Side-chain replacements in a nanobody against a Methylobacterium DUF6894 protein

A phenylalanine in the loop just beyond a helix marks this site on the target, a DUF6894 domain-containing protein from an unclassified Methylobacterium. Around it lie hydrophobic side chains and several glutamates. All structures and changes in binding here come from computation, not measurement.

Target sequence: MSERFYFDLENGVITISDKEGVEAASLEEAMDEARKVISEMAEEIAEAFPGETWLLVVRDEAGSLVARLPIKA

Starting nanobody: QVKLQQSGGGLVQPGGSLRLSCAASESLGPGSTSGWYRQAPGNQRELVATISYSGRTNYADSVKGRFTISRDNAKNTVYLQMNNLEPGDTAVYYCNLYSLEGIRDRRDYWGQGTQVTVSS

Folding the sequences together gives this model.
């Protein structure tokens, strides 16, 4: 049985909502995927938004906050 | 697809000024940042200045105090005012629009480039 998690992007001013979500078998798998996504986009975010802190915000299917992870290499 | 149309540039004497413009074919979103980059022959493209949708700016150390980036959201246009130009500013200048729409939707647009030449 899988569960759907949502990876929103935030910079302290705006939130960019993940409308599609990520399917994972567990919270642990969702967090592993979140760290992979962060690794893939960290350099791109740093180049595009110098001096800004961006977060990947993990929410569960009910919309509850699971984690807020900095998008850093 | 967003198109970025650059204008301005040209030949100028040291100490002179130029203003570059970059017009986007569509509205800039709140998850966007616009920027100017430059590339001299034989060098890597380097950041000159960025401006976020909210107006937060960042500048390369080599241009601080001389260059000003600004944005007109109503015209979807970003400007680079370049004052007190030096021969070391000679390069092709590119405008950039980066739009962060989600973890799976990250868009990166570049203008065609404009030559700035500061002759000694």
């Amino acid at each position: 049985m899988s569960e759907r998690f949502y990876f929103d992007l935030e910079n302290g001013v705006i939130t960019i909502s993940d409308k599609e979500g990520v399917e994972a078998a567990s919270l642990e798998e969702a967090m592993d995927e979140a760290r992979k996504v962060i690794s893939e986009m960290a350099e791109e975010i740093a180049e595009a938004f110098p001096g800004e802190t961006w977060l990947l915000v993990v929410r569960d299917e009910a919309g509850s906050l699971v984690a807020r992870l900095p998008i850093k290499a | 697809q967003v198109k970025l149309q650059q204008s301005g540039g040209g030949l100028v004497q040291p100490g002179g000024s130029l203003r570059l413009s970059c017009a986007a074919s569509e509205s800039l979103g709140p998850g966007s940042t616009s920027g100017w980059y430059r590339q001299a022959p034989g060098n890597q493209r380097e950041l000159v200045a960025t401006i976020s949708y909210s107006g937060r700016t960042n500048y390369a150390d080599s241009v601080k105090g001389r260059f000003t980036i600004s944005r007109d959201n109503a015209k979807n246009t970003v400007y680079l005012q370049m004052n007190n130009l030096e021969p070391g500013d000679t390069a092709v200048y590119y405008c950039n629009l980066y739009s962060l729409e989600g973890i799976r939707d990250r868009r990166d647009y570049w203008g065609q480039g404009t030559q700035v030449t500061v002759s000694s």

Numbering runs sequentially along each chain, not by an antibody scheme. Replacements are always in the binder, and each trial is compared with the reference, the best design so far.

Trial 1 combines p.Gly31Ser, p.Ser52Asn and p.Arg104Tyr, which render the binder more potent in the prediction. In CDR1, Ser31 settles against target Ile16, and in CDR2, Asn52 hydrogen-bonds to target Glu52. CDR3 position 104 trades salt bridges with target Asp18 and Glu20 for a hydrogen bond to Glu33 and packing on Val37, a mixed surface that suits tyrosine's ring and hydroxyl. The binder's framework Tyr37 also engages target Glu47. The credit cannot be divided, and all three enter the reference.

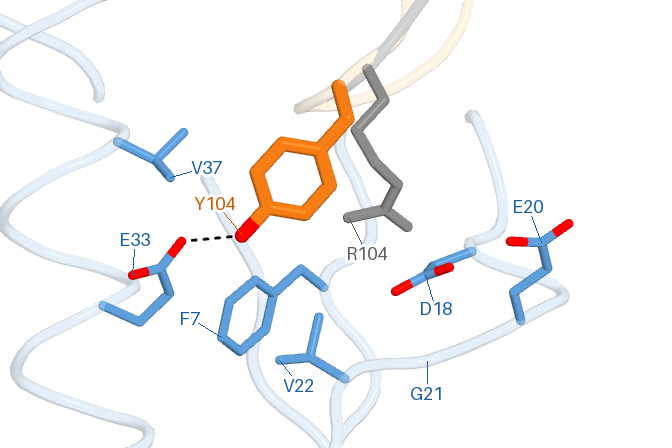
Position 104 in p.Arg104Tyr, old side chain gray and new orange, with target residues including Asp18, Glu20, Glu33 and Val37 in blue. Here and below, any dashes link polar atoms that lie close in one sampled model; the text counts only contacts that most of the models share.

Trial 2 makes p.Thr33Asp, p.Ile103Leu and p.Tyr104Arg, which appear to impair predicted binding severely. Asp33 in CDR1 loses threonine's hydrogen bond to the target's Ala48 backbone and brings negative charge near its Glu52. Leu103 keeps isoleucine's partners, while Arg104 recovers its salt bridges at the expense of tyrosine's contacts. Repulsion plausibly contributes.

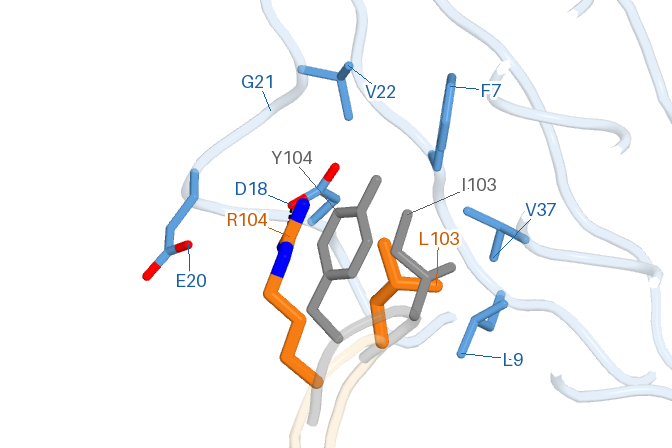
Replacements p.Ile103Leu and p.Tyr104Arg beside target Phe7, Leu9, Asp18, Glu20 and Val37.

Trial 3 introduces p.Ser31Asp, p.Arg56Leu and p.Tyr98Arg, and our computational screen predicts much weaker binding. Tyr98 in CDR3 hydrogen-bonds to target Glu44 and lies against Ala48 and Phe49; arginine offers only a salt bridge to Glu47. Leu56 cannot make arginine's hydrogen bond to the target's Gly51 backbone, and Asp31 stays on target Ile16. The new charge pair apparently fails to cover the losses.

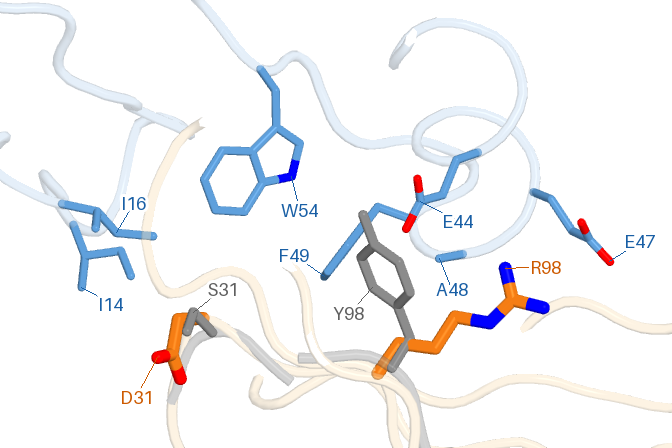
Replacements p.Tyr98Arg and p.Ser31Asp with target Ile16, Glu44, Glu47, Ala48 and Phe49.

Trial 4 is p.Leu100Tyr, and the model output is greatly impaired binding. Leu100 in CDR3 sits among target Leu9, Ile16, Ile45, Phe49 and Trp54. Tyrosine leaves Ile16 and reaches Met41 and Glu44, while binder Tyr37 loses target Glu47. Despite a new hydrogen bond, the larger, more polar side chain seems a poor fit for this hydrophobic pocket.

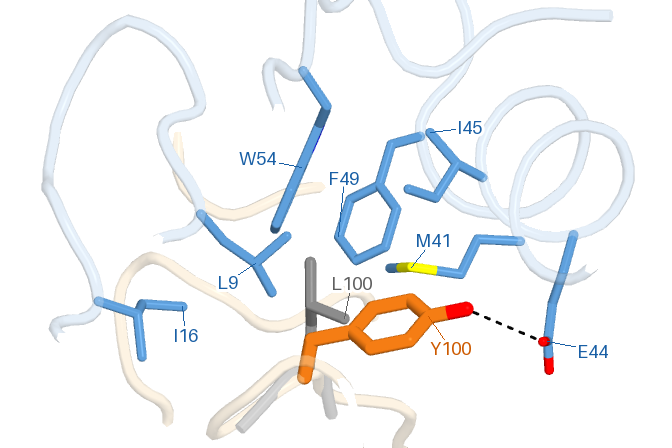
Replacement p.Leu100Tyr among target Leu9, Ile16, Met41, Glu44, Ile45, Phe49 and Trp54.

In trial 5, once p.Thr33Gly is made, the binder is expected to grip more tightly than the reference. Glycine gives up threonine's hydrogen bond and most of its contact with target Ala48 and Phe49. However, binder Thr50 now bonds to the target's Glu47 backbone, and binder Asn52 meets Phe49. Removing the side chain may let CDR2 sit closer. Gly33 is carried forward.

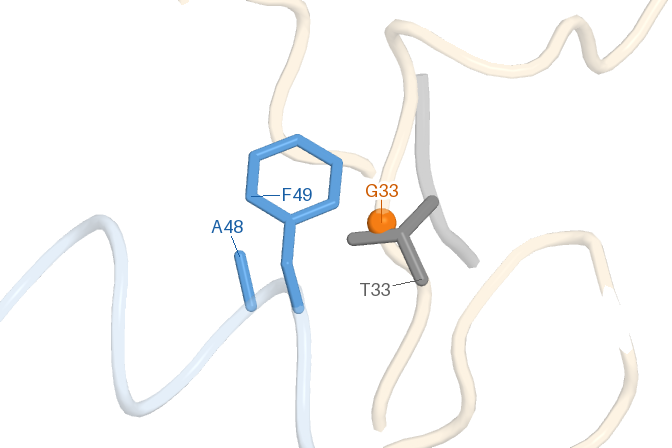
Replacement p.Thr33Gly next to target Ala48 and Phe49.

Trial 6 brings p.Ser32Arg, p.Gly33Asn and p.Thr57Leu, which render the binder far less potent in the model. Asn33 restores the bond to the target's Ala48 backbone, but binder Thr50 lets go of target Glu47, consistent with crowding at position 33. Arg32 and Leu57 find no lasting partner, and their share is unknown.

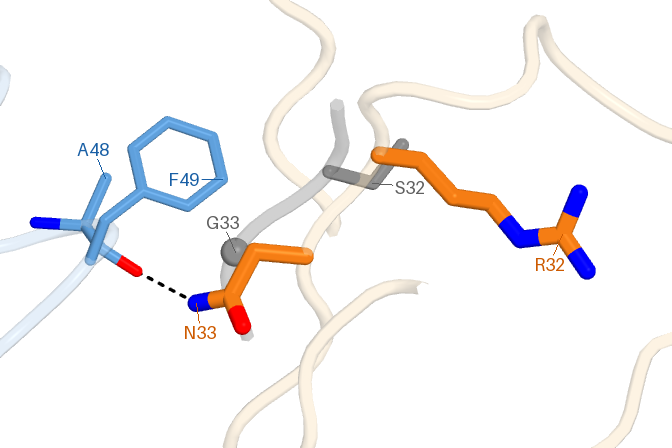
Replacements p.Gly33Asn and p.Ser32Arg near target Ala48 and Phe49.

Trial 7 joins p.Arg56Tyr, p.Thr57Ile and p.Gly102Ser, which appear to impair modelled binding. Tyr56 still rests on target Gly51 but lacks the backbone hydrogen bond. Ile57 and Ser102 remain marginal, and binder Tyr104 swings from target Glu33 and Val37 to Asp18 and Glu20.

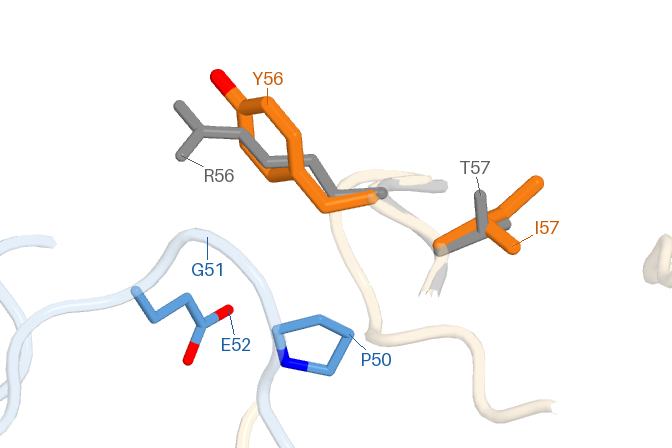
Replacements p.Arg56Tyr and p.Thr57Ile by target Pro50, Gly51 and Glu52.

Trial 8 takes p.Gly102Ser alone, and the screen predicts essentially unchanged binding. Like glycine, serine only grazes target Leu9 and Ile16. Binder Tyr104 again leaves target Glu33 and Val37, so that loss probably does not explain trial 7. The reference keeps glycine.

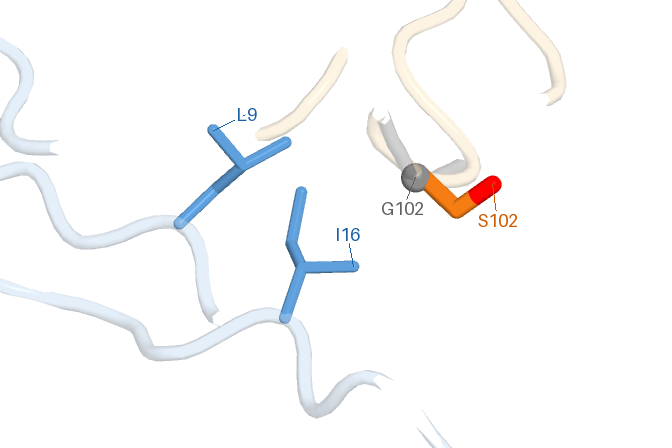
Replacement p.Gly102Ser near target Leu9 and Ile16.

Trial 9 groups p.Ser32Asn, p.Asn58Lys and p.Ile103Val, and the model output is improved binding. Val103 retains target Phe7, Leu9 and Val37 and adds Leu56, suggesting that the smaller side chain seats well there. Lys58 lies on target Pro50 as asparagine did, and its charge may suit this acidic target. Asn32 stays peripheral. None is tested alone, and all join the reference.

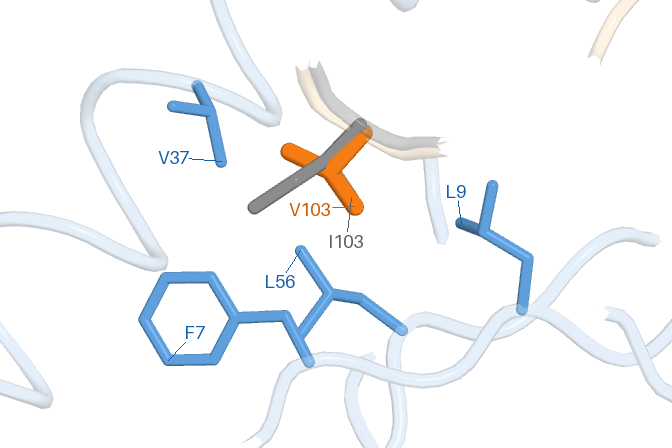
Replacement p.Ile103Val with target Phe7, Leu9, Val37 and Leu56.

In trial 10, once p.Tyr98Ser, p.Tyr104Leu and p.Arg106Asn are made, the binder is expected to grip far more loosely. The replaced CDR3 side chains supplied hydrogen bonds to target Glu44 and Glu33, a salt bridge to Glu44 and broad packing. The model cannot place this variant reliably, so its new contacts are unknown.

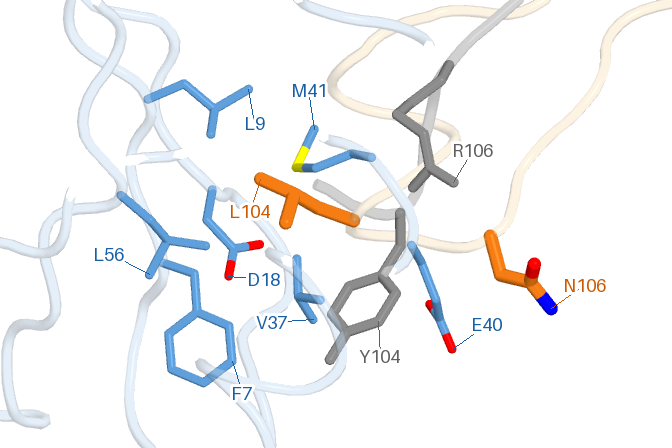
Replacements p.Tyr104Leu and p.Arg106Asn, with target Phe7, Val37, Glu40 and Met41.

Trial 11 applies p.Ser31Arg, p.Asn52Asp and p.Tyr98Ile, which render the binder less potent by prediction. Asn52 hydrogen-bonds to target Glu52 and the Pro50 backbone; aspartate lacks its donor group and faces Glu52 with like charge. Ile98 retains only target Ala48, while Arg31 leans on target Ile16. Both position 52 and position 98 offer plausible causes.

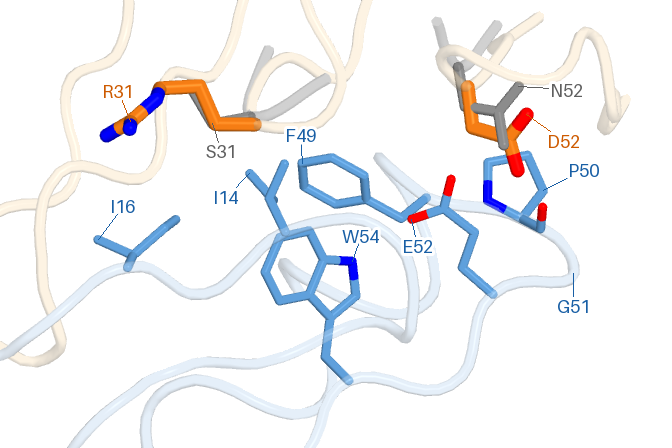
Replacements p.Asn52Asp and p.Ser31Arg with target Ile16, Phe49, Pro50 and Glu52.

Trial 12 alters CDR1 with p.Pro30Val, p.Ser31Asn and p.Asn32Asp, which appear to impair predicted binding sharply. No dependable pose emerges. Of the old residues only Pro30 makes firm contact, with target Ile14, so contacts explain little; loop shape or added negative charge might matter.

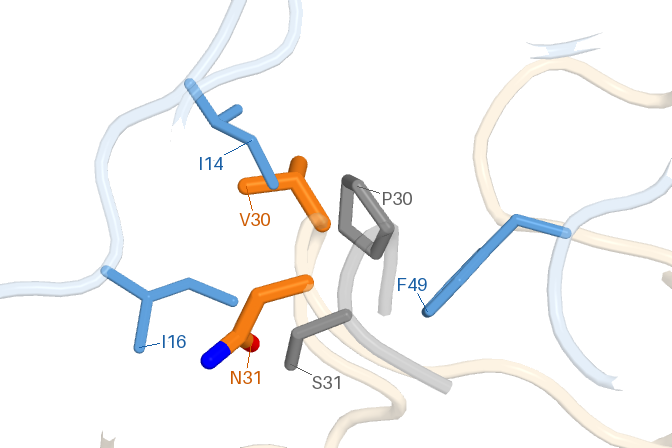
Replacements p.Pro30Val and p.Ser31Asn with target Ile14, Ile16 and Phe49.

Trial 13 combines p.Gly33Ile, p.Ile51Phe and p.Arg106Tyr, and the screen predicts much weaker binding. Tyr106 keeps contact with target Met41 but cannot form arginine's salt bridge to Glu44. Ile33 presses on target Phe49, Phe51 has no stable partner, and binder Tyr37 and Leu47 both lose target Glu47. Lost charge pairing and renewed crowding may each contribute.

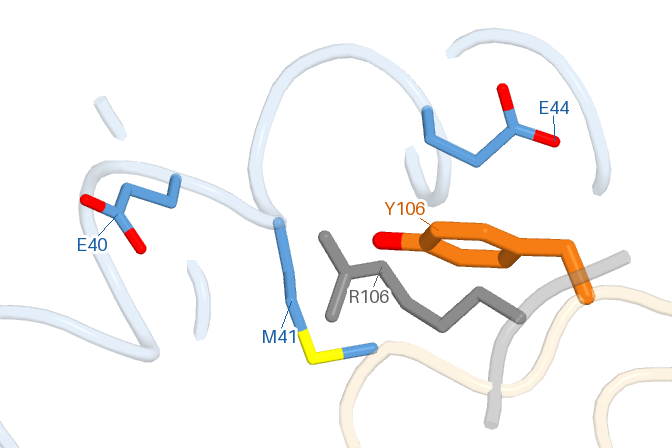
Replacement p.Arg106Tyr beside target Glu40, Met41 and Glu44.

Trial 14 is p.Thr57Ile, and the model output is practically unaltered binding. Either side chain merely brushes target Pro50, and threonine stays. With trial 8, this points to p.Arg56Tyr as the likely liability in trial 7, although the reference has since changed.

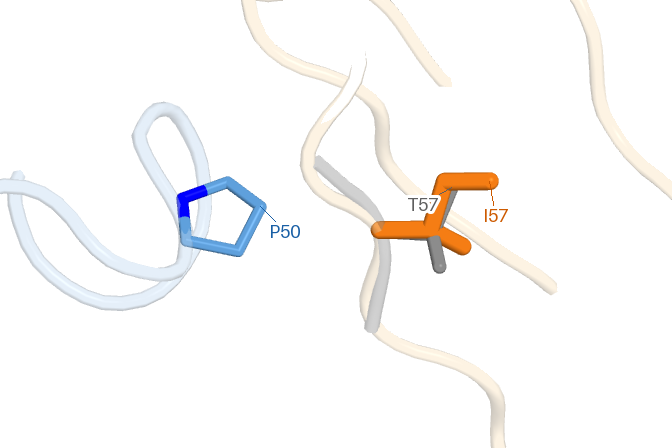
Replacement p.Thr57Ile near target Pro50.

In trial 15, once p.Pro30Arg, p.Asn32Val and p.Thr50Tyr are made, the binder is expected to grip much more loosely. Tyr50 abandons target Glu47 to spread over Ala48, Phe49 and Pro50 and bond to Glu52, while binder Asn52 loses Pro50. Arg30 largely releases target Ile14, and Val32 remains peripheral. The ring's new contacts may come at its neighbors' expense.

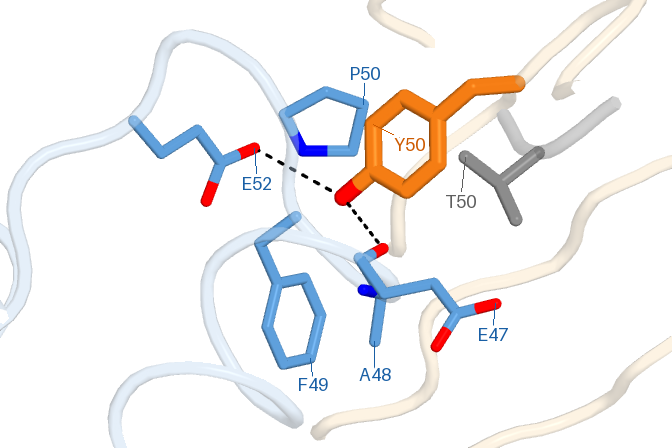
Replacement p.Thr50Tyr with target Glu47, Ala48, Phe49, Pro50 and Glu52.

Trial 16 makes p.Leu100Arg, which renders the binder far less potent in the prediction. Arginine gains a salt bridge to target Glu44 but leaves Ile16, Ile45, Phe49 and Trp54. As with tyrosine, a polar bond seems a poor exchange for leucine's fit in the pocket.

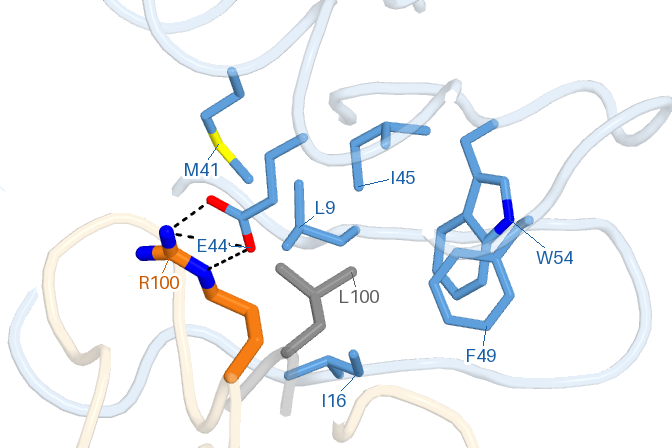
Replacement p.Leu100Arg among target Leu9, Met41, Glu44, Ile45, Phe49 and Trp54.

Trial 17 introduces p.Ser31Arg, p.Arg56Lys and p.Gly102Leu, which appear to impair modelled binding heavily. The pose is too uncertain to interpret. Arg56 had rested on target Gly51, and the other two positions made only glancing contact, leaving the cause unresolved.

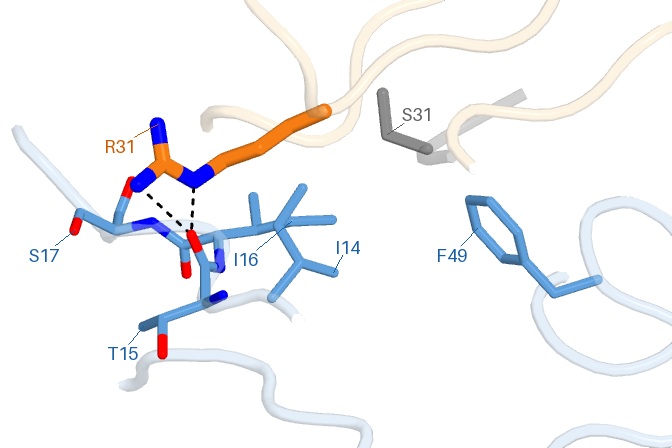
Replacement p.Ser31Arg with target Ile14, Ile16 and Phe49.

Trial 18 is p.Tyr98Pro, and the screen predicts far weaker binding. Proline holds none of tyrosine's partners, target Glu44, Ala48 and Phe49. The binder shifts, and its Tyr37 loses target Glu47. Tyr98 looks like an anchor, though proline may also distort the backbone.

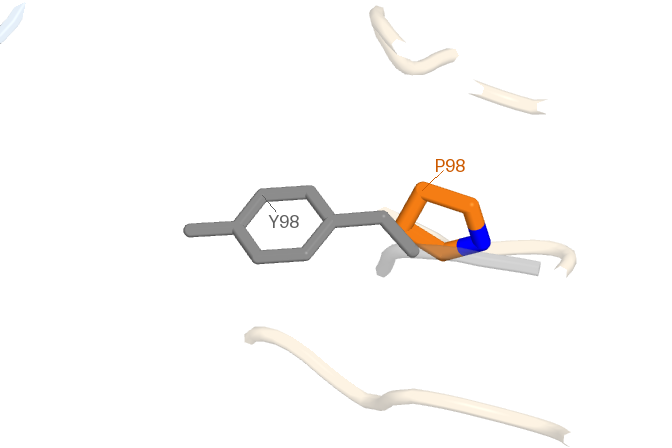
Replacement p.Tyr98Pro, with the old binder overlaid on the new pose and no target residue near enough to draw.

The best design overall comes from trial 9 and carries p.Gly31Ser, p.Ser32Asn, p.Thr33Gly, p.Ser52Asn, p.Asn58Lys, p.Ile103Val and p.Arg104Tyr. It is predicted to bind far better than the starting nanobody, with a confidently modelled interface.

Final sequence: QVKLQQSGGGLVQPGGSLRLSCAASESLGPSNGSGWYRQAPGNQRELVATINYSGRTKYADSVKGRFTISRDNAKNTVYLQMNNLEPGDTAVYYCNLYSLEGVYDRRDYWGQGTQVTVSS

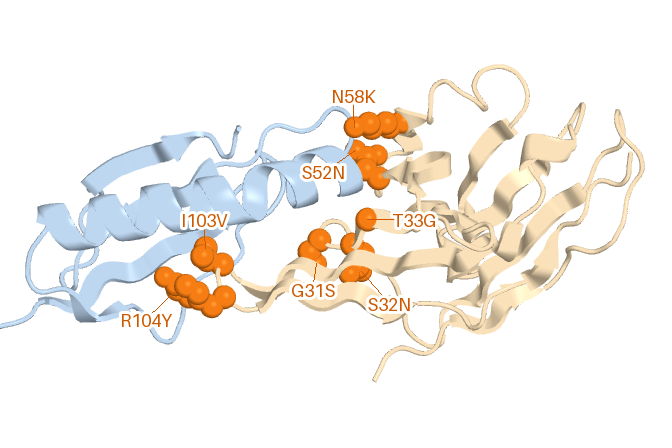
The whole final complex, target pale blue and binder pale orange, with side chains that differ from the start as orange spheres.

The predictions favor a binder that covers the target's hydrophobic patches with compact side chains: leucine at 100 for the pocket beside target Phe49 and Trp54 and, less certainly, valine at 103 against target Phe7 and Leu56. They favor tyrosine at 98, where it combines packing with a hydrogen bond to target Glu44, and glycine at 33, which seems to leave room for CDR2.

Support for the surrounding positions comes from grouped replacements or contacts alone. The favored design meets the target's glutamates with hydrogen-bond donors: Tyr37 and Thr50 at Glu47, Asn52 at Glu52, Tyr104 at Glu33 and the positive Arg106 at Glu44. Its Pro30 covers target Ile14, and its Arg56 lies on target Gly51. The predictions argue against large polar side chains at 100, proline at 98 and, more tentatively, bulk at 33 or 50 and acidic residues near target Glu52. A new salt bridge or hydrogen bond is not expected to help when it displaces well-fitted hydrophobic packing.